Notebook: a nanobody against a PepSY domain-containing protein

The target was a PepSY domain-containing protein from a mine drainage metagenome, and the sequence used may be one domain of it. The binder was a nanobody of 118 residues. Structures and changes in binding alike were computed by a model, not measured, so whether any of these designs really binds is unknown. Residues were numbered sequentially along each chain, not by an antibody scheme.

Target sequence: MRIRHIVIAISLVTLSTPLLARTFNCTNLDKAHWLPAGEMQNKLVQQGYQVISLNPDNTCYKAVLKTRNGQKFEGIYDPVEGHPLRRQSM

Starting design: QVQLQESGGGLVQPGGSLRLSCAASGSIFIPDSMGWYRQVPGKERELVATIFLDGETYFADSARGRFTISRGNAKNTVYLQMNNLKPEDTAVYYCWSVVLREGGGRTWGQGTQVTVSS

This is the structural model for those sequences.
């Protein structure tokens, strides 16, 4: 009979943390460490892309970009260093 | 959990070449990207190169033109071909992979030493 109530309480405490594991986890650093959106956009423009959209999404920047050839793609970016993590044609 | 196994580091003379290899295992997902960072002691890690599922690549300016990156047919292995190596390329090179599913993120290897010295 020992300790069942304590185990239940501990289980309830851990309930919240697994649900914070998101489908797209680019960084564990809070938004104070992120490149400002304007700096992220400038970085993408200097790489030769037209920036169609750039928005925070979970712990990432999600961008819709167009190449000089007119191809559109979605990029998922690390928002702290601005490095590309995923790329998918549209 | 994704695990990364690196190989190919070593000592070379200036102007020499090395080929680094890295294999990802332990995930049912093919990584969305794989690549290489490097770190000189006392400095922050520097991105070197990335390759994506569609075969597109990204290079830091310091690597562009001298290094190439490729991905094995199963897309869970990445290679970094380093040519015309210079003393400033001396660093620990870390493989990394990204799986953006199941709350994943970046996974790093243990690193392999590359030393360019006469």
């Amino acid at each position: 009979m020992r300790i069942r109530h304590i185990v239940i309480a501990i289980s309830l405490v851990t309930l919240s943390t697994p649900l914070l594991a998101r489908t797209f986890n680019c960084t564990n650093l809070d938004k104070a460490h992120w490149l400002p959106a304007g700096e992220m956009q400038n970085k993408l423009v200097q790489q030769g892309y037209q920036v169609i959209s750039l928005n925070p999404d979970n712990t990432c920047y999600k961008a819709v970009l167009k190449t000089r050839n007119g191809q559109k793609f979605e990029g998922i970016y690390d928002p702290v260093e601005g490095h590309p993590l995923r790329r998918q044609s549209m | 959990q994704v695990q990364l196994q690196e190989s190919g580091g070593g000592l070379v003379q200036p102007g020499g070449s090395l080929r680094l290899s890295c294999a990802a295992s332990g995930s049912i997902f093919i990584p969305d990207s794989m690549g290489w960072y490097r770190q000189v002691p006392g400095k922050e890690r520097e991105l070197v190169a990335t390759i994506f599922l569609d075969g597109e690549t990204y290079f830091a300016d310091s690597a562009r033109g001298r290094f190439t990156i490729s991905r094995g047919n199963a897309k869970n292995t990445v290679y970094l071909q380093m040519n015309n190596l210079k003393p400033e390329d001396t660093a620990v090179y870390y493989c990394w992979s990204v799986v953006l599913r199941e709350g994943g993120g970046r996974t790093w290897g243990q690193g392999t030493q590359v030393t360019v010295s006469s």

The starting design was the first reference. In its modelled pose, all three CDR loops met a target surface formed by the strand residues Leu85, Arg86 and Arg87 with nearby loops. In CDR1, binder Asp32 lay against target Arg86, and the side chain of Ser33 hydrogen-bonded to the backbone of target Leu85. Framework residues Tyr37 and Leu47 met target His83. In CDR2, Phe52 covered target Pro84 through Arg87, Asp54 formed a salt bridge with target Arg87, and Tyr58 sat on target Pro84. In CDR3, Trp96 and Val98 met target Leu85, Leu100 reached target Phe24, Ile76 and Arg86, and Arg106 paired with target Asp78.

The first candidate carried Tyr58Phe in CDR2 and Gly103Arg in CDR3. It was a better predicted binder than the reference and replaced it. Phe58 kept the contact with target Pro84 and added target Gln47, while Arg103 made no lasting contact. The salt bridge from binder Asp54 to target Arg87 was lost. Losing a polar hydroxyl beside proline may have helped, but the two substitutions were not separated.

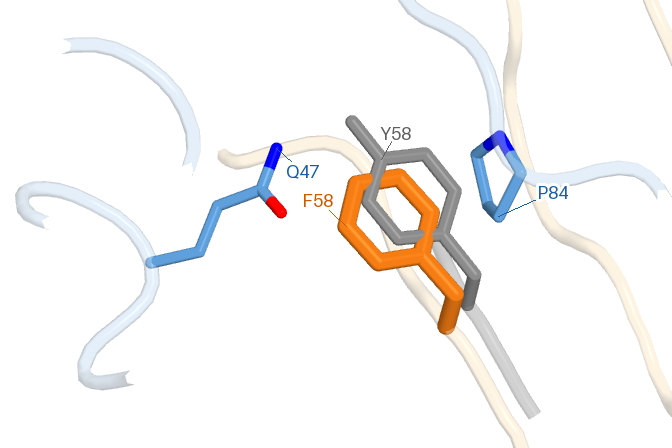
Close-up of Tyr58Phe with target Gln47 and Pro84; the old side chain is gray, the new one orange and the target's residues blue. The close-ups each come from a single predicted structure, whose polar contacts are dashed; the text follows the consensus of the predictions, so the two can differ.

The next candidate combined Phe58Tyr in CDR2 with Leu100Glu in CDR3. It was a far poorer predicted binder, and the reference stayed. Leu100 had touched target Phe24, Ile76, Leu85 and Arg86; Glu100 kept only Arg86, now with a salt bridge. The pose shifted, and binder Asp32 lost its own contact and salt bridge with that same arginine. A likely reason is that a charged side chain suits the greasy part of this pocket badly.

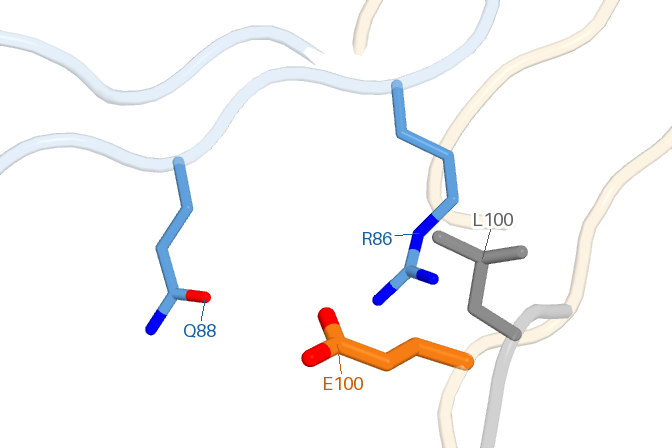
Close-up of Leu100Glu with target Arg86 and Gln88, the old binder laid onto the new pose.

Three substitutions came together next: Glu56Tyr in CDR2, and Leu100Gln and Arg106Leu in CDR3. This was a poorer predicted binder than the reference, which was kept. Tyr56 still met target Arg87 and gained a hydrogen bond to target Tyr49. Gln100 held target Arg86 and hydrogen-bonded to target Gln88, but gave up Phe24, Ile76 and Leu85. Leu106 lost a hydrogen bond to the backbone of target Cys26. The pose moved, and Asp32 again came away from target Arg86. Polar Gln100 probably replaced the lost nonpolar contact poorly, though any of the three could have contributed.

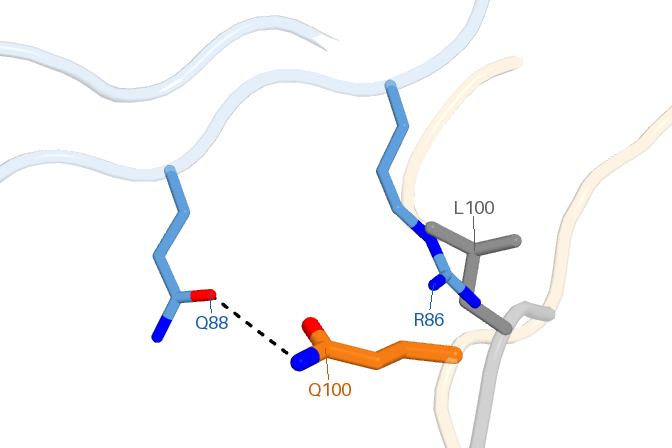
Close-up of Leu100Gln with target Arg86 and Gln88, the old binder laid onto the new pose.

Another triple followed: Thr50Ile in CDR2, with Val98Leu and Leu100Phe in CDR3. The result was a better predicted binder, and all three substitutions were carried forward in a new reference. Thr50 had been at the edge of target Pro84; Ile50 lay against both His83 and Pro84. Leu98 kept the contact with target Leu85, and Phe100 met target Asn25, Ile76 and Arg86. Binder Asp54 regained its salt bridge with target Arg87. Larger nonpolar side chains plausibly filled this surface better, but the gain cannot be assigned to one of them.

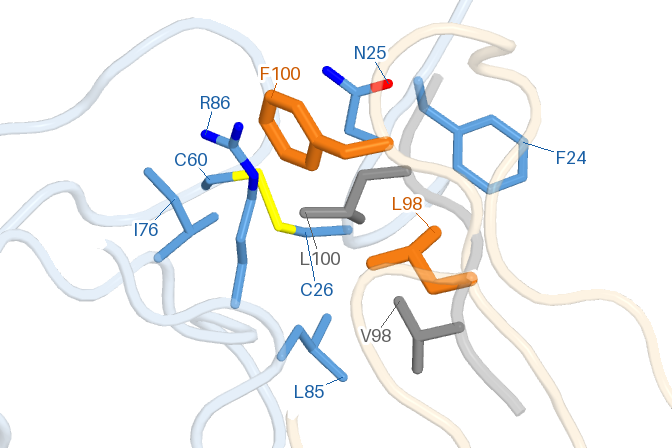
Close-up of Val98Leu and Leu100Phe with target Phe24, Asn25, Cys26, Cys60, Ile76, Leu85 and Arg86.

Asp54Met and Phe58Leu, both in CDR2, were then tried as a pair. The candidate was a far poorer predicted binder than the reference, which remained. Met54 had no steady contact where Asp54 had paired with target Arg87. Leu58 kept target Pro84 but lost His83. Binder Glu56 picked up a salt bridge with target Arg87, evidently not enough to compensate. Loss of the negative charge at 54 is one likely cause, and loss of the aromatic ring at 58 may be another.

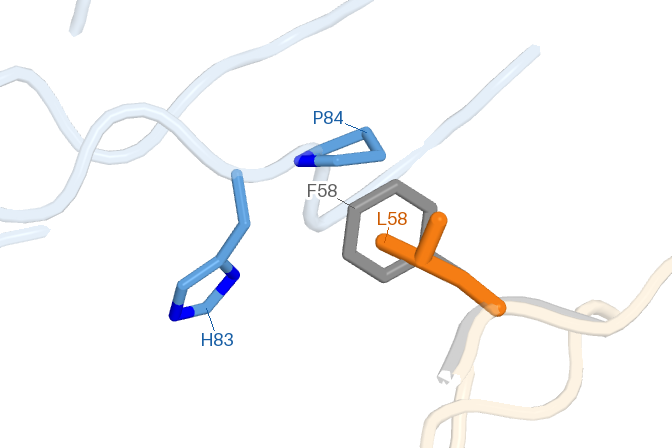
Close-up of Phe58Leu with target His83 and Pro84, the old binder laid onto the new pose.

The next pair was Asp32Arg in CDR1 and Gly104Ala in CDR3. It was a far poorer predicted binder, so the reference held. In the reference, Asp32 formed a salt bridge with target Arg86, and the backbone of Gly104 hydrogen-bonded to the backbone of target Phe24. The model could not settle on a pose for the candidate, so its new contacts could not be read. Arginine facing arginine would be expected to repel.

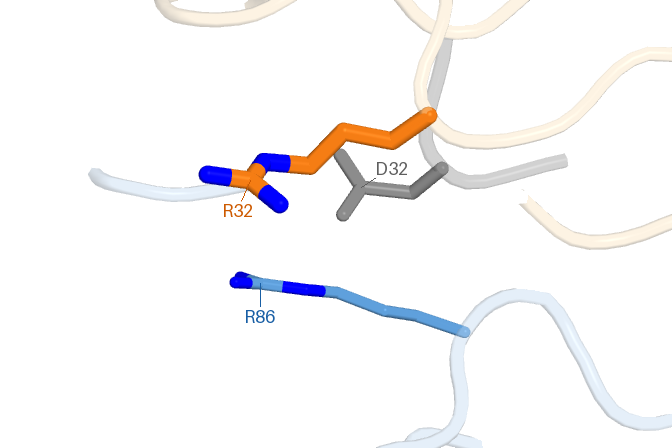
Close-up of Asp32Arg with target Arg86.

Phe52Trp and Asp54Ala in CDR2 were joined by Phe100Leu in CDR3. Again the candidate was a far poorer predicted binder and the reference stood. Phe52 had covered target Pro84, Leu85, Arg86 and Arg87, and Asp54 had paired with Arg87. No dependable pose was returned, so the contacts do not show which change did the harm. Alanine at 54 could not have kept the salt bridge.

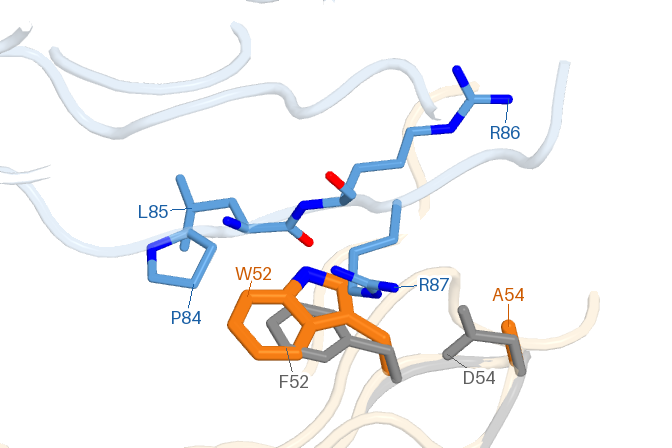
Close-up of Phe52Trp and Asp54Ala with target Pro84, Leu85, Arg86 and Arg87, the variant laid onto the earlier design's pose.

Phe100Leu was then tested alone. It was a poorer predicted binder than the reference, though by less than the preceding triple, and was not adopted. Leu100 still touched target Asn25 and Ile76 but no longer Arg86, and binder Phe58 lost target His83. This isolated phenylalanine's advantage over leucine at 100; its flat aromatic ring probably suited the arginine better.

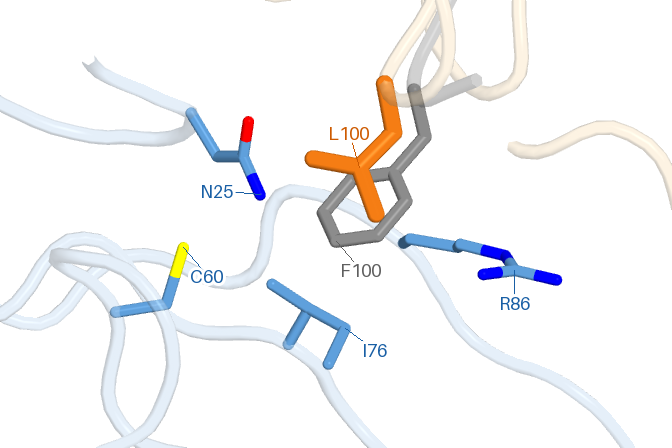
Close-up of Phe100Leu with target Asn25, Cys60, Ile76 and Arg86.

Asp32Ser in CDR1 came with Arg103Tyr and Gly104Ala in CDR3. The candidate was a far poorer predicted binder, and the reference was unchanged. Ser32 was left at the fringe of target Arg86, without the salt bridge. Tyr103 and Ala104 had only marginal contacts, and the backbone hydrogen bond to target Phe24 was gone. Binder Arg106 also lost its salt bridge with target Asp78. Serine's missing charge fits the decline, without excluding the other two changes.

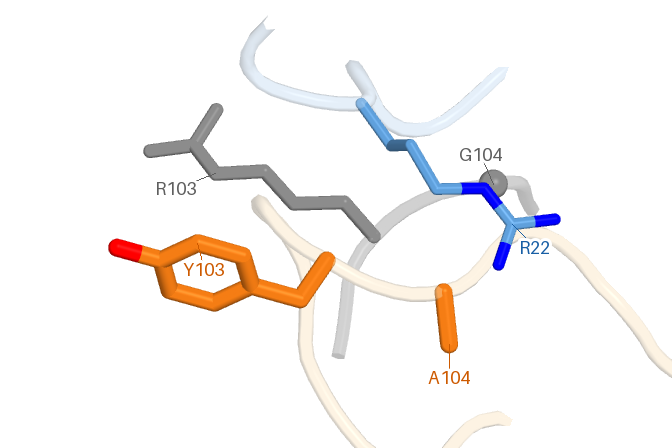
Close-up of Arg103Tyr and Gly104Ala with target Arg22, the old binder laid onto the new pose.

The following candidate held Asp32Met in CDR1, Phe52Gly in CDR2 and Phe100Gln in CDR3. It proved a far poorer predicted binder, leaving the reference in place. The three original residues had met target Arg86 from different loops, Asp32 through a salt bridge and the two phenylalanines through broad contact. The model gave no trustworthy pose, but removing one charge and two aromatic rings at once would be expected to weaken the interface.

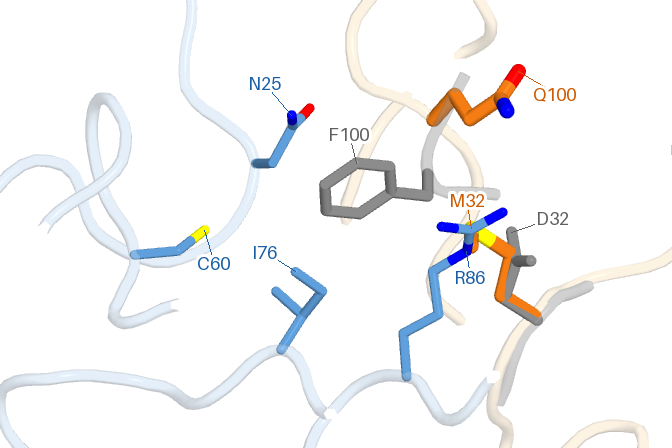
Close-up of Asp32Met and Phe100Gln with target Asn25, Cys60, Ile76 and Arg86, the variant laid onto the earlier design's pose.

Ile50Phe in CDR2 was combined with Phe100Ile and Arg106His in CDR3. This too was a far poorer predicted binder, and the reference carried on. Ile50 had rested on target His83 and Pro84, while Arg106 had formed salt bridges with target Asp78 and Glu81. The new pose was too uncertain to interpret. Histidine, which is often neutral, may have been a weaker partner for the two acids, but the causes could not be separated.

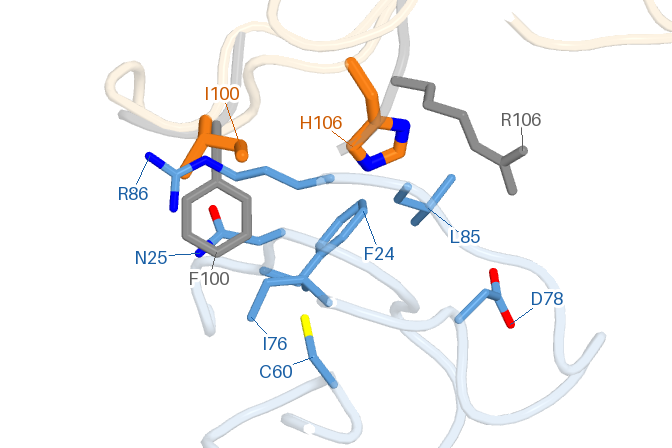
Close-up of Phe100Ile and Arg106His with target Phe24, Asn25, Cys60, Ile76, Asp78, Leu85 and Arg86, the variant laid onto the earlier design's pose.

Next came Phe58Arg in CDR2 with Gly105Asn in CDR3. The pair made a far poorer predicted binder, and the reference was retained. Arg58 left target His83 and Pro84, hydrogen-bonded to target Tyr49 and ended up close to target Arg87. Asn105 gave up a backbone hydrogen bond to target Phe24 and gained a hydrogen bond to target Asn25. Repulsion between like charges at 58 is a probable contributor.

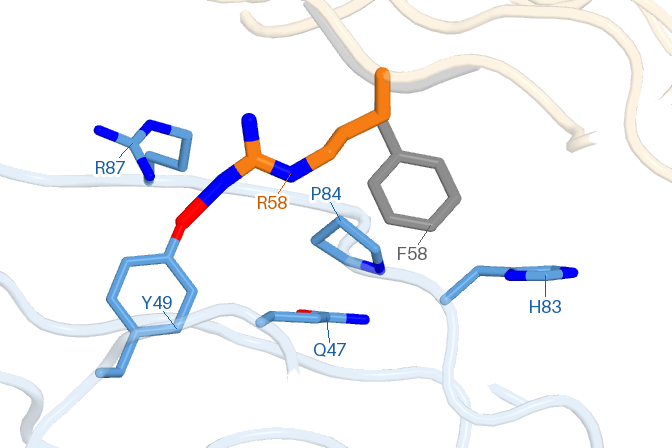
Close-up of Phe58Arg with target Gln47, Tyr49, His83, Pro84 and Arg87.

Gly104Arg in CDR3 was a single substitution. It was a better predicted binder and became the reference. The backbone of residue 104 kept its hydrogen bond to the backbone of target Phe24, and the backbone of Arg103 added another. Binder Phe58 lost target His83. The arginine side chain itself showed no listed contact, so the extra backbone bond is only a partial explanation.

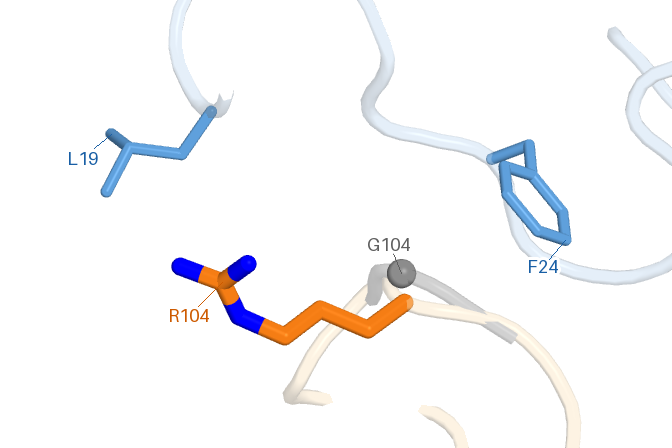
Close-up of Gly104Arg with target Leu19 and Phe24.

Leu98Ala, Phe100Ala and Arg103Gly, all in CDR3, were introduced together. The candidate was a far poorer predicted binder, and the reference stayed. Ala98 barely reached target Leu85, and Ala100 exchanged target Asn25, Ile76 and Arg86 for Phe24 alone. The pose shifted, and the backbone bonds from 103 and 104 to target Phe24 disappeared. The small alanines probably left too little nonpolar surface.

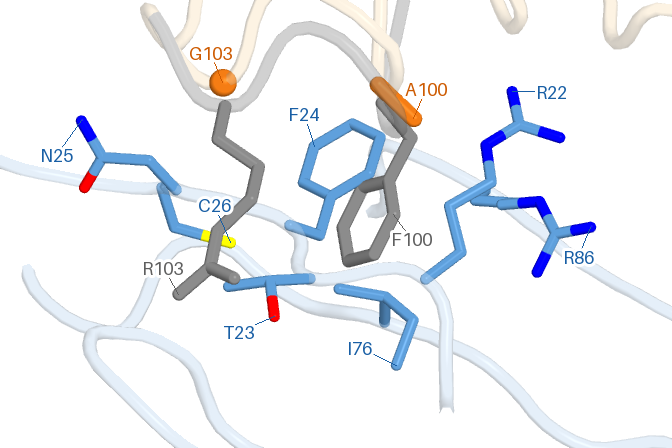
Close-up of Phe100Ala and Arg103Gly with target Arg22, Thr23, Phe24, Asn25, Cys26, Ile76 and Arg86.

Asp32Trp in CDR1 was tried alone. It was a far poorer predicted binder, and the reference was kept. Trp32 still lay against target Arg86 but could not form the salt bridge. The pose moved, and binder Phe100 lost target Asn25, Ile76 and Arg86. The lost charge pairing, perhaps with the tryptophan's bulk, is the likely reason.

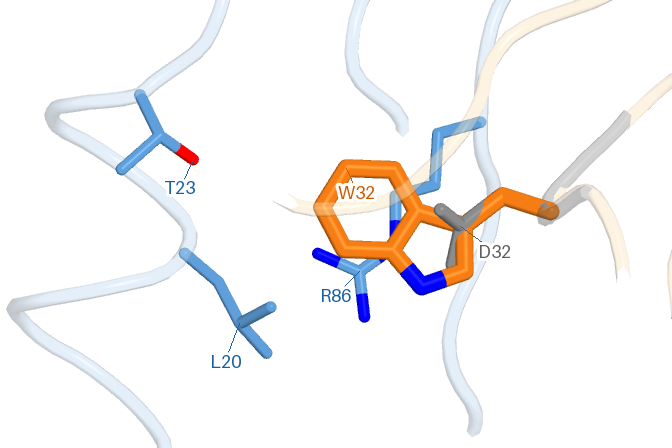
Close-up of Asp32Trp with target Leu20, Thr23 and Arg86, the old binder laid onto the new pose.

Asp32Phe, also alone, was another far poorer predicted binder, and the reference did not change. Phe32 touched target Phe24 and Arg86, again without the salt bridge. Phe100 left the same three target residues and moved to Thr23. As with tryptophan, an aromatic contact with the arginine did not make up for the missing negative charge.

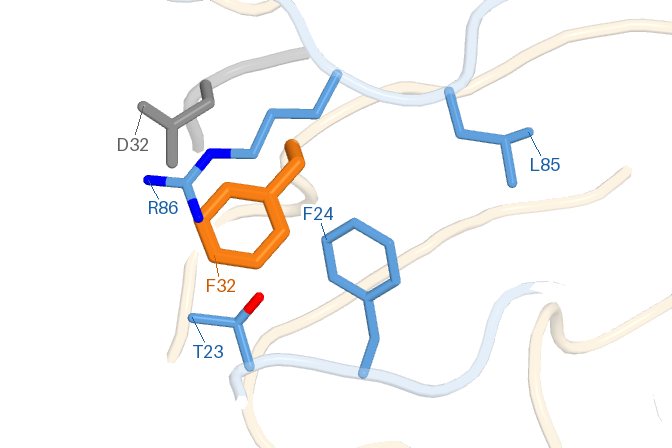
Close-up of Asp32Phe with target Thr23, Phe24, Leu85 and Arg86.

The overall best was therefore the reference set by Gly104Arg. It carried Thr50Ile, Tyr58Phe, Val98Leu, Leu100Phe, Gly103Arg and Gly104Arg, and was a far better predicted binder than the starting design, with moderate confidence in its modelled interface.

Final design: QVQLQESGGGLVQPGGSLRLSCAASGSIFIPDSMGWYRQVPGKERELVAIIFLDGETFFADSARGRFTISRGNAKNTVYLQMNNLKPEDTAVYYCWSLVFRERRGRTWGQGTQVTVSS

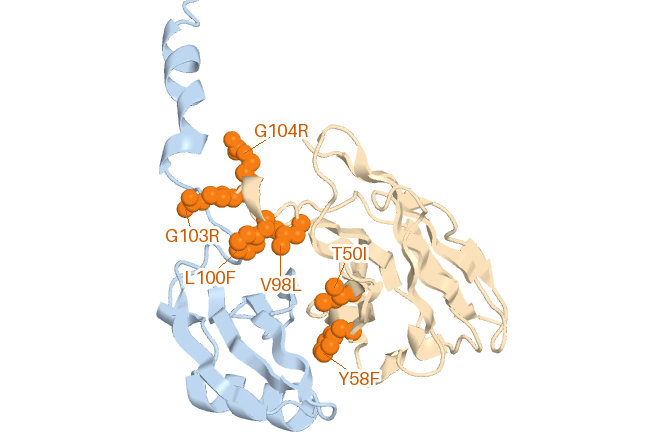
The whole final complex, with the target pale blue, the binder pale orange and the side chains that differ from the start as orange spheres.

For this target, the predictions favored a negative charge at binder 32, facing target Arg86. Arginine, serine, methionine, tryptophan and phenylalanine all did far worse there, the two aromatics as single substitutions. Position 100 favored phenylalanine: leucine alone was poorer, and glutamate, glutamine, isoleucine and alanine appeared only in losing combinations. Less firmly, because changes came together, the predictions supported phenylalanine at 52 and 58, isoleucine at 50 and leucine at 98 against the nonpolar surface around target Pro84 and Leu85. They also supported aspartate at 54 facing target Arg87, and arginine at 106 facing target Asp78 and Glu81. Around 103 to 105, backbone hydrogen bonds to target Phe24 seemed worth keeping; arginine at 104 helped on its own, for reasons the contacts only partly show. The things to avoid were positive charge near target Arg86 and Arg87, polar or undersized side chains at 100, and trading the charge at 32 for bulk.